Client: The target is 2-amino-4-hydroxy-6-hydroxymethyldihydropteridine diphosphokinase from Bacillota.

Its sequence is: MNTAYIALGSNISKREEFLENAVASIDDHPEITVVLKSAVYETAPVGYTEQNDFLNMVIQIETSLPPLQLLDHCQAIEKELGRKRVVKWGPRTIDLDILLYNQENMRAERLILPHPHMQDRAFVMVPLAEVNPKVTIPLITKQADEILEDLPAEDVQSMRIWGRI

The starting minibinder is: RSFREDLAAKRARLRAAVERNFAGDPEARRALLRMVDQAYAEIERDGPAMAPEEVEELVNYPGFLVNTYILDPQKLARDLPEIKAQQ

Computed backbone of the complex, before any changes:
């Protein structure tokens, strides 16, 4: 049995519905159990800022799926909820990111663990530290709560608890 | 101000973001610019006949995808073949 952490993010209408459906779809897999869920946070977009605020959360799961099979399931959920990559398709979409899988360091064509740049992103680190403040991020060799202390205070302070699902 | 003017402004800003963030990957840049252009052209054509909340979601979707690819180049690498095949 393996421990993994998944970040979920959505900024399309009915963002909370997308999060609820994604968590349910993850938990429906016979080899996956959702163990802990962070609060849902409302966050300003990073990267392209001309868009709506995101809802972000992190979940801790237990799974017997290998990392690439877990990725396959996450991608299938993204396709189902996101529908299409063609622009005339429906509005449902969600980002699912595998942050950590045990303490694996992995640089495969399809998957890099720990998730790249996670340590610089408050919308990842705040909910991750809520779920497990002592989780170590490989390569960095720091605990999530320690990394959170190193983030810009304005980034952390800008995050607002939206609620729980 | 007007629906068409608002779309043109959003399209222009998103195109600029693609140009900036994907300058080093011409294949991805061209595919993403085509995706953005196709998306906004369809919204401009079909949007007036749609429910306002459906239009709002469609208008935001190209930005969501571009943002995803700015933050996670591996997702772009995964998706690029499908994006190109639909063009």
């Amino acid at each position: 049995m393996n421990t993994a952490y998944i970040a979920l993010g959505s900024n399309i209408s009915k963002r909370e519905e997308f999060l609820e459906n994604a968590v349910a779809s993850i938990d429906d897999h016979p080899e996956i159990t959702v163990v802990l869920k962070s609060a849902v946070y409302e966050t300003a977009p990073v990267g392209y800022t001309e868009q709506n605020d995101f809802l972000n959360m992190v979940i801790q799961i237990e799974t017997s799926l290998p990392p690439l099979q877990l990725l396959d399931h996450c991608q299938a959920i993204e396709k189902e909820l996101g529908r299409k990559r063609v622009v005339k398709w429906g509005p449902r979409t969600i980002d699912l990111d595998i942050l950590l899988y045990n303490q694996e360091n992995m640089r495969a064509e399809r998957l890099i663990l720990p998730h790249p740049h996670m340590q610089d992103r408050a919308f990842v680190m705040v909910p991750l530290a809520e779920v497990n403040p002592k989780v170590t991020i490989p390569l960095i060799t720091k605990q999530a709560d320690e990394i959170l202390e190193d983030l810009p205070a304005e980034d952390v302070q800008s995050m607002r608890i939206w609620g729980r699902i | 101000r007007s629906f068409r003017e608002d779309l043109a402004a959003k399209r222009a800003r998103l195109r600029a973001a693609v140009e900036r963030n994907f300058a080093g990957d011409p294949e991805a840049r061209r595919a993403l610019l085509r995706m953005v252009d196709q998306a906004y052209a369809e919204i401009e054509r079909d949007g007036p006949a749609m429910a306002p909340e459906e239009v709002e979601e469609l208008v935001n979707y190209p930005g969501f995808l571009v943002n995803t690819y700015i933050l996670d180049p591996q997702k772009l690498a995964r998706d690029l073949p499908e994006i190109k095949a639909q063009q």

Consultant: Every structure and outcome here is a computed prediction, not a laboratory measurement.

Client: What happens with Lys75 to Glu and Asp79 to Thr, in the binder's fourth helix?

Consultant: That design ranks far worse. In the parent, meaning the best design so far, Lys75 forms salt bridges with target Glu78, Asp95 and Asp97, while Asp79 has no consistent contact. The mutant cannot be placed reliably. Repulsion from that acidic patch is a likely cause, though the mutations are not separated.

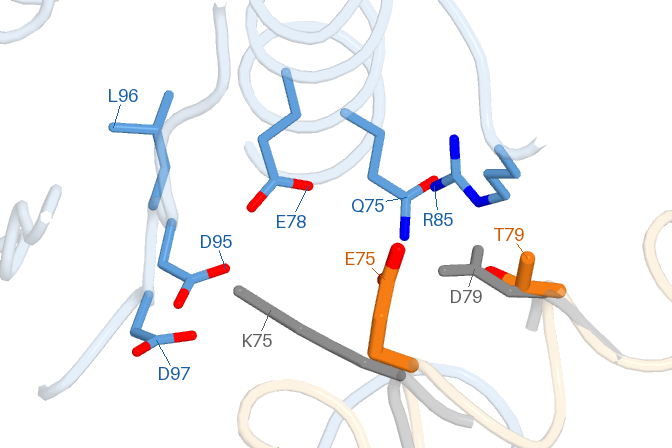
Lys75 to Glu and Asp79 to Thr are overlaid on the parent's pose near target Glu78, Asp95 and Asp97, with old side chains gray, new ones orange and target residues blue. Dashes in these pictures mark polar contacts in a single prediction; the text follows the consensus of the predictions, so the two can differ.

Client: And Tyr61 to Glu, in the third helix?

Consultant: It is predicted to be neutral, so the parent stays. The tyrosine rests against target Ile12 and Trp89; glutamate instead meets target Thr93 and forms a salt bridge with Arg85. Binder Asn67 also loses its hydrogen bond to target Gln51. Gains and losses appear to cancel.

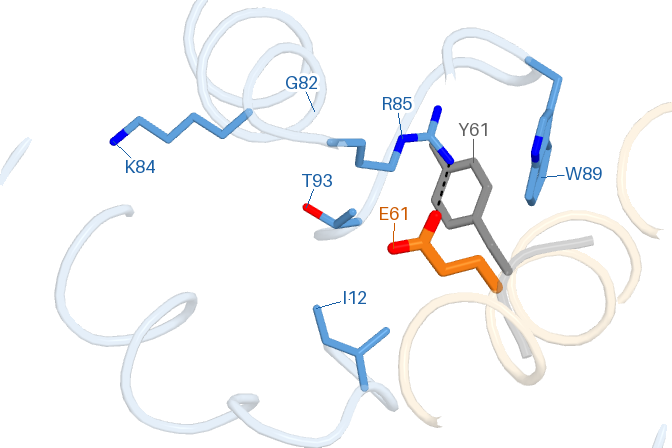
Tyr61 to Glu is shown with target Ile12, Arg85, Trp89 and Thr93.

Client: What about Gly63 to Phe, in the same helix?

Consultant: Predicted affinity decreases. Glycine only grazes target Tyr48 and Gln51, and with phenylalanine the binder's placement is uncertain. There may be no room for a ring.

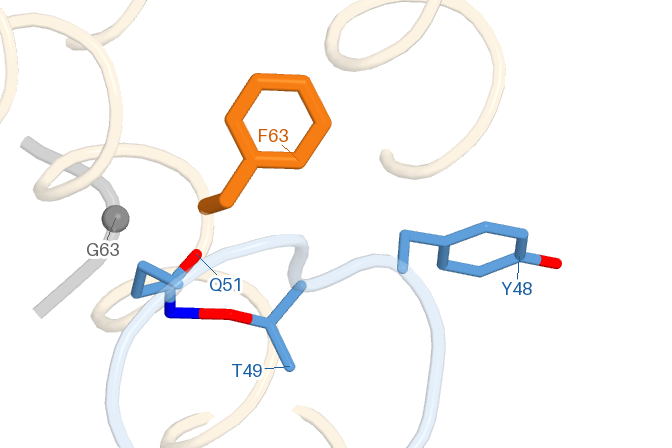
Gly63 to Phe is shown with target Tyr48, Thr49 and Gln51.

Client: How does Thr68 to Pro fare, further along that helix?

Consultant: It ranks better and becomes the parent. Threonine hydrogen-bonds to target Asp95, whereas proline just brushes Asp95 and Arg92. Elsewhere, binder Lys10 gains a salt bridge to target Glu50 and binder Leu14 a backbone hydrogen bond to target Tyr48, though binder Lys75 loses target Glu78. Proline restricts the backbone, so it may help by adjusting how the binder sits.

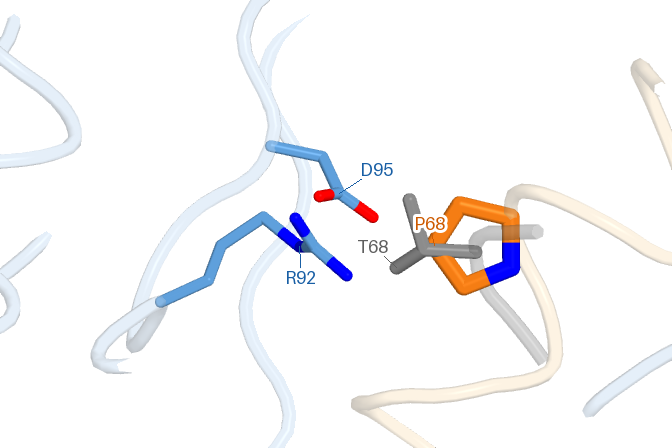
Thr68 to Pro is shown with target Arg92 and Asp95.

Client: Suppose we combine Ala17 to Gly in the first helix with Asn60 to Ser in the third?

Consultant: The pair is predicted to destabilize the complex severely. Ala17 lies against target Tyr48, and Asn60 contacts target Gln51 and hydrogen-bonds to Asn52. No dependable arrangement emerges for the mutant. Glycine may loosen the helix and serine may fall short of its partners; either could be responsible.

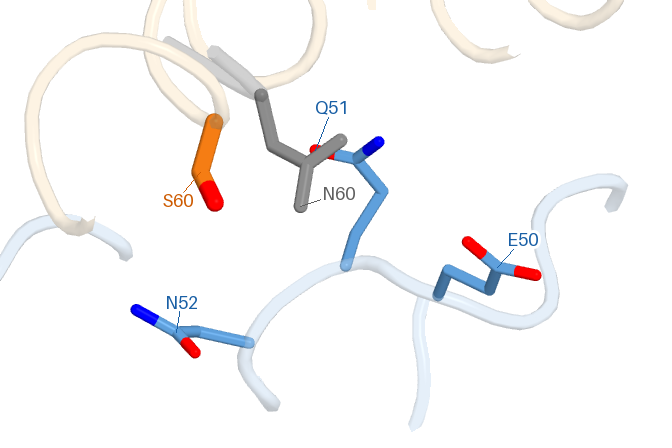
Asn60 to Ser is shown with target Glu50, Gln51 and Asn52.

Client: What does Leu71 to Phe do, at the end of the third helix?

Consultant: It ranks far worse. Leucine nestles against target Val46 and makes a backbone hydrogen bond to Arg121. Phenylalanine leaves the binding mode unresolved. Both are hydrophobic, so the rigid ring's size or shape is probably the difficulty.

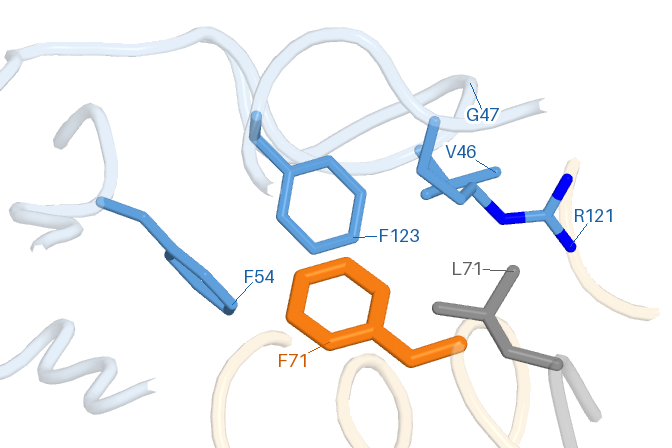
Leu71 to Phe is shown with target Val46, Arg121 and Phe123.

Client: And Leu14 to Trp, in the first helix?

Consultant: Predicted affinity decreases sharply. Leu14 sits against target Tyr48 and shares a backbone hydrogen bond with it. The tryptophan design has no trustworthy placement, perhaps because its bulk crowds that target loop.

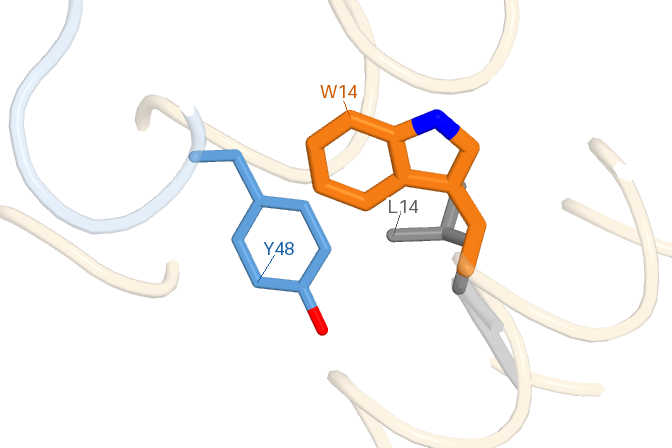
Leu14 to Trp is shown with target Tyr48.

Client: Returning to position 68, what about Pro68 to Gln?

Consultant: It is predicted to diminish binding, so proline stays. Glutamine presses against target Asp95, which proline only skims, and binder Lys75 gains a salt bridge there. However, Lys75 also nears the like charge of target Arg92, binder Phe64 loses contact with Asp95, and binder Asp72 loses its salt bridge to target Arg121. Closer contact here seems to cost more nearby.

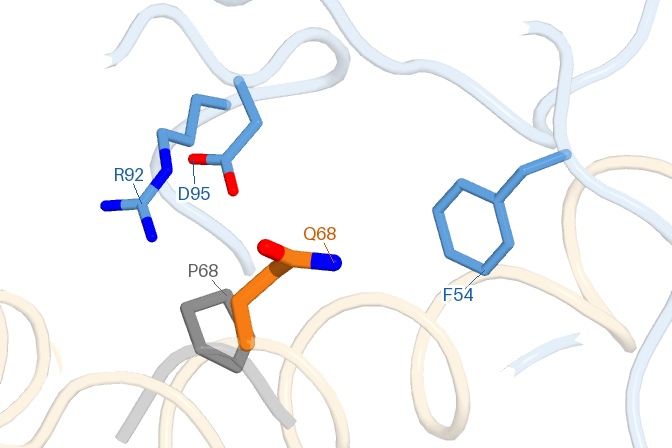
Pro68 to Gln is shown with target Phe54, Arg92 and Asp95.

Client: How about Lys10 to Phe in the first helix, with Glu42 to Lys in the second?

Consultant: Together they are predicted to be strongly deleterious. Lys10 pairs with target Glu50, and Glu42 leans on target Trp89. Phenylalanine cannot keep that salt bridge, and lysine reverses the charge beside Trp89. The mutant's geometry is uncertain, and neither mutation can be singled out.

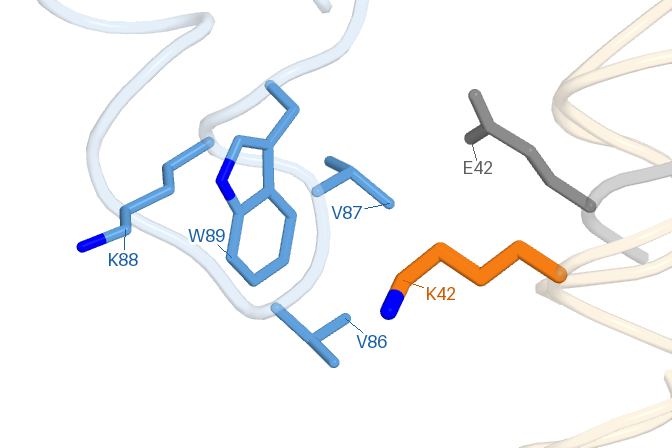
Glu42 to Lys is shown with target Val87, Lys88 and Trp89.

Client: What comes of Asn60 to Gln, in the third helix?

Consultant: It ranks worse. Asparagine engages target Gln51 and Asn52, but glutamine only grazes Glu50. The binder shifts, and its Tyr61 leaves target Ile12 for Gln51 and Asn52. Since both side chains are amides, reach probably matters here.

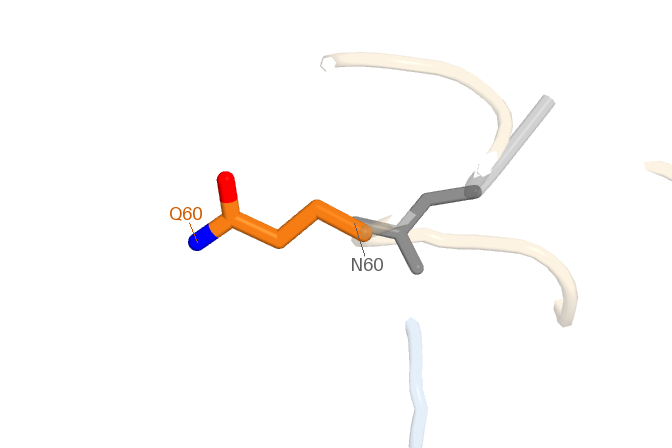
Asn60 to Gln is shown with the parent binder overlaid on the new pose.

Client: And Gln74 to His, in the fourth helix?

Consultant: That is predicted to boost binding and is carried forward. Both residues lie against target Ile112 and Pro116, so the local contacts do not explain the gain. Elsewhere, binder Phe64 adds a backbone hydrogen bond to target Arg92, which may contribute.

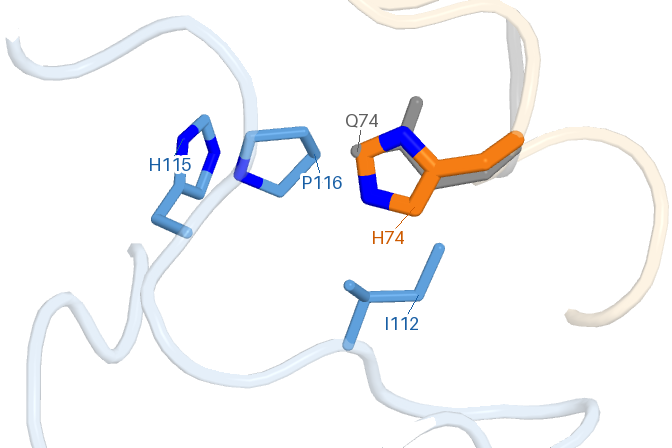
Gln74 to His is shown with target Ile112, His115 and Pro116.

Client: What does Lys10 to Arg do, in the first helix?

Consultant: It ranks far worse. In this parent, Lys10 has only glancing contact with target Tyr48 and Glu50, yet the arginine design cannot be positioned with confidence. The charge is unchanged, and the contacts offer no clear reason.

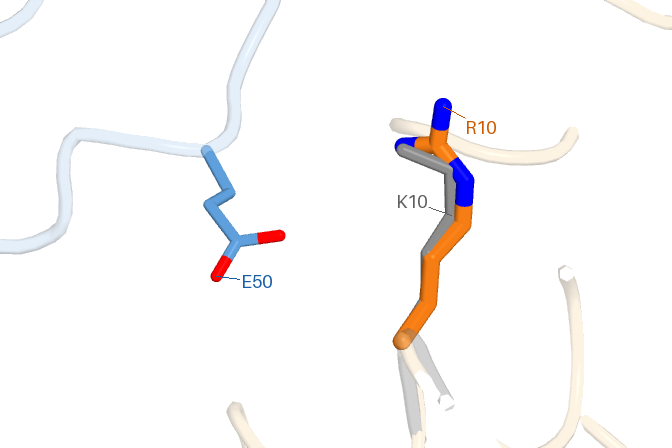
Lys10 to Arg is overlaid on the parent's pose beside target Glu50.

Client: What about Pro62 to Ala in the third helix, with Lys75 to Ala in the fourth?

Consultant: Predicted affinity decreases greatly. Pro62 has no regular target partner, while Lys75 forms a salt bridge with target Asp97. The mutant finds no convincing fit. Losing that charge is a plausible cause, but replacing proline could also alter the backbone.

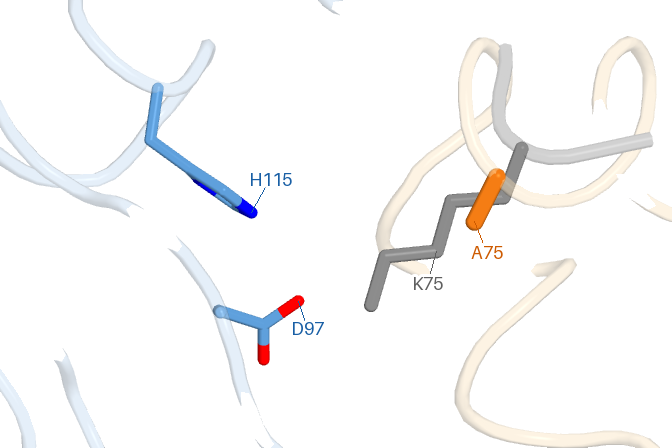
Lys75 to Ala is overlaid on the parent's pose beside target Asp97 and His115.

Client: And Lys10 to Arg together with Pro62 to Val?

Consultant: This pair is predicted to stabilize the complex, and the design becomes the parent. Unlike proline, Val62 settles against target Trp89, while Arg10 merely brushes target Tyr48. Binder Asn60 gains hydrogen bonds to target Asn11 and the Asn52 backbone, though binder Glu57 loses target Ser13. Because Arg10 alone ranks far worse, valine makes the difference in this pair, probably through hydrophobic contact with the tryptophan.

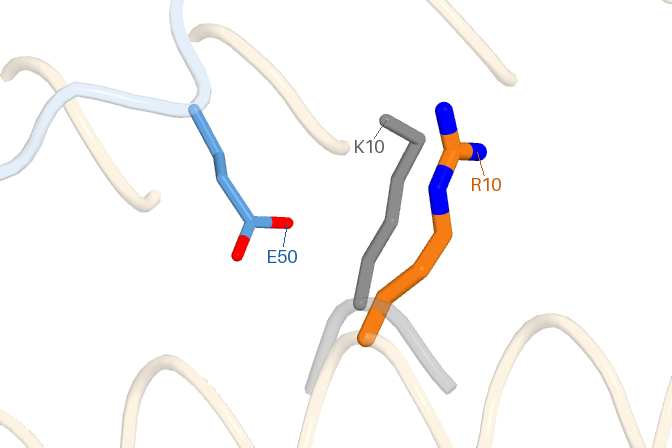
Lys10 to Arg is shown with target Glu50.

Client: How does Asn67 to Met fare, in the third helix?

Consultant: It is predicted to be highly deleterious. Asparagine hydrogen-bonds to the backbone of target Val46 and Tyr48. Methionine lacks the amide for those bonds, which may explain why the binder has no clear placement.

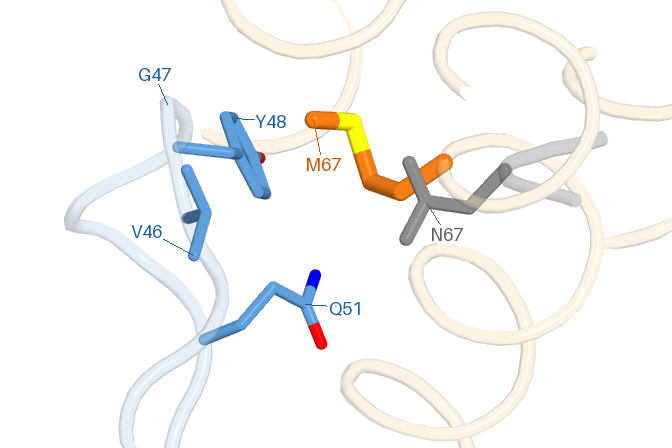
Asn67 to Met is shown with target Val46, Gly47, Tyr48 and Gln51.

Client: What about Asp72 to Glu, in the loop before the fourth helix, with Glu82 to Asp within that helix?

Consultant: The design ranks worse, so the parent stays. Glu72 keeps the salt bridge to target Arg121 and adds a hydrogen bond to His115, but remains near the like charge of Asp97. The shorter Asp82 loses the salt bridge to target Lys79. That loss may outweigh the gain, although neither mutation is isolated.

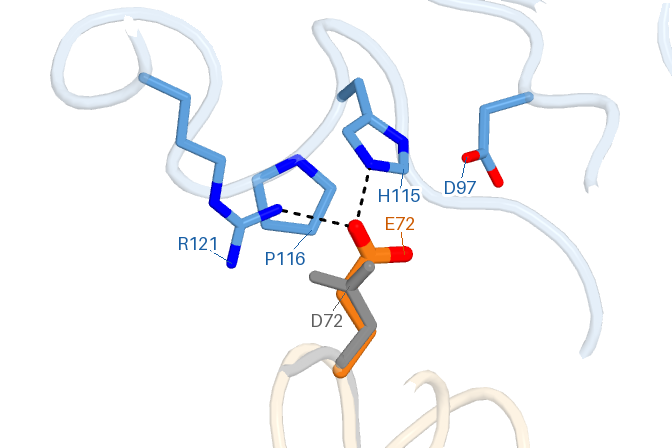
Asp72 to Glu is shown with target Asp97, His115 and Arg121.

Client: Which design is best overall?

Consultant: The one carrying Lys10 to Arg, Pro62 to Val, Thr68 to Pro and Gln74 to His. It ranks far better than the start, and its interface is predicted with confidence.

Its sequence is: RSFREDLAARRARLRAAVERNFAGDPEARRALLRMVDQAYAEIERDGPAMAPEEVEELVNYVGFLVNPYILDPHKLARDLPEIKAQQ

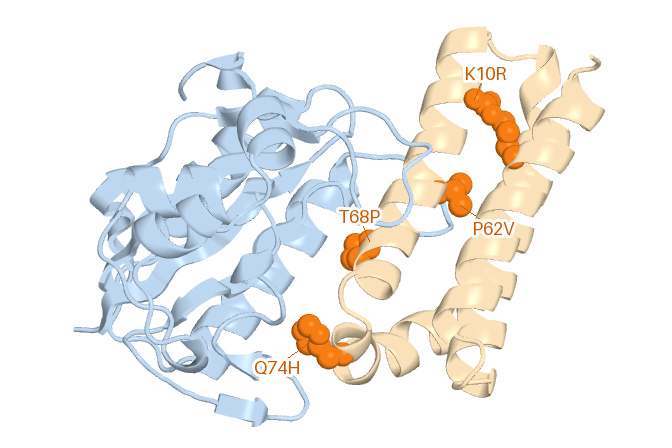
The final complex has the target in pale blue, the binder in pale orange and the mutated side chains as orange spheres.

Client: So what does this target want from a binder?

Consultant: The predictions favor an interface centered on the third helix. Aromatic Phe64 lies among target Ile12, Phe54 and Ile94, while binder Leu58, Tyr61, Val62 and Leu65 give target Trp89 a largely hydrophobic surround, though position 61 tolerates glutamate in the starting design. Asparagines at binder positions 60 and 67 supply short amides that hydrogen-bond to the backbone of target loops. Proline is preferred at 68, and histidine at 74.

Around that center, the predictions favor complementary charges: binder Lys75 with target Asp97, and likewise Asp72 with Arg121, Glu82 with Lys79, and Arg13 with Glu50. The support for keeping these comes from contacts and paired mutations only. The predictions disfavor large rings in place of binder Leu14, Gly63 or Leu71, longer side chains at 60 and 67, and arginine at 10 without valine at 62.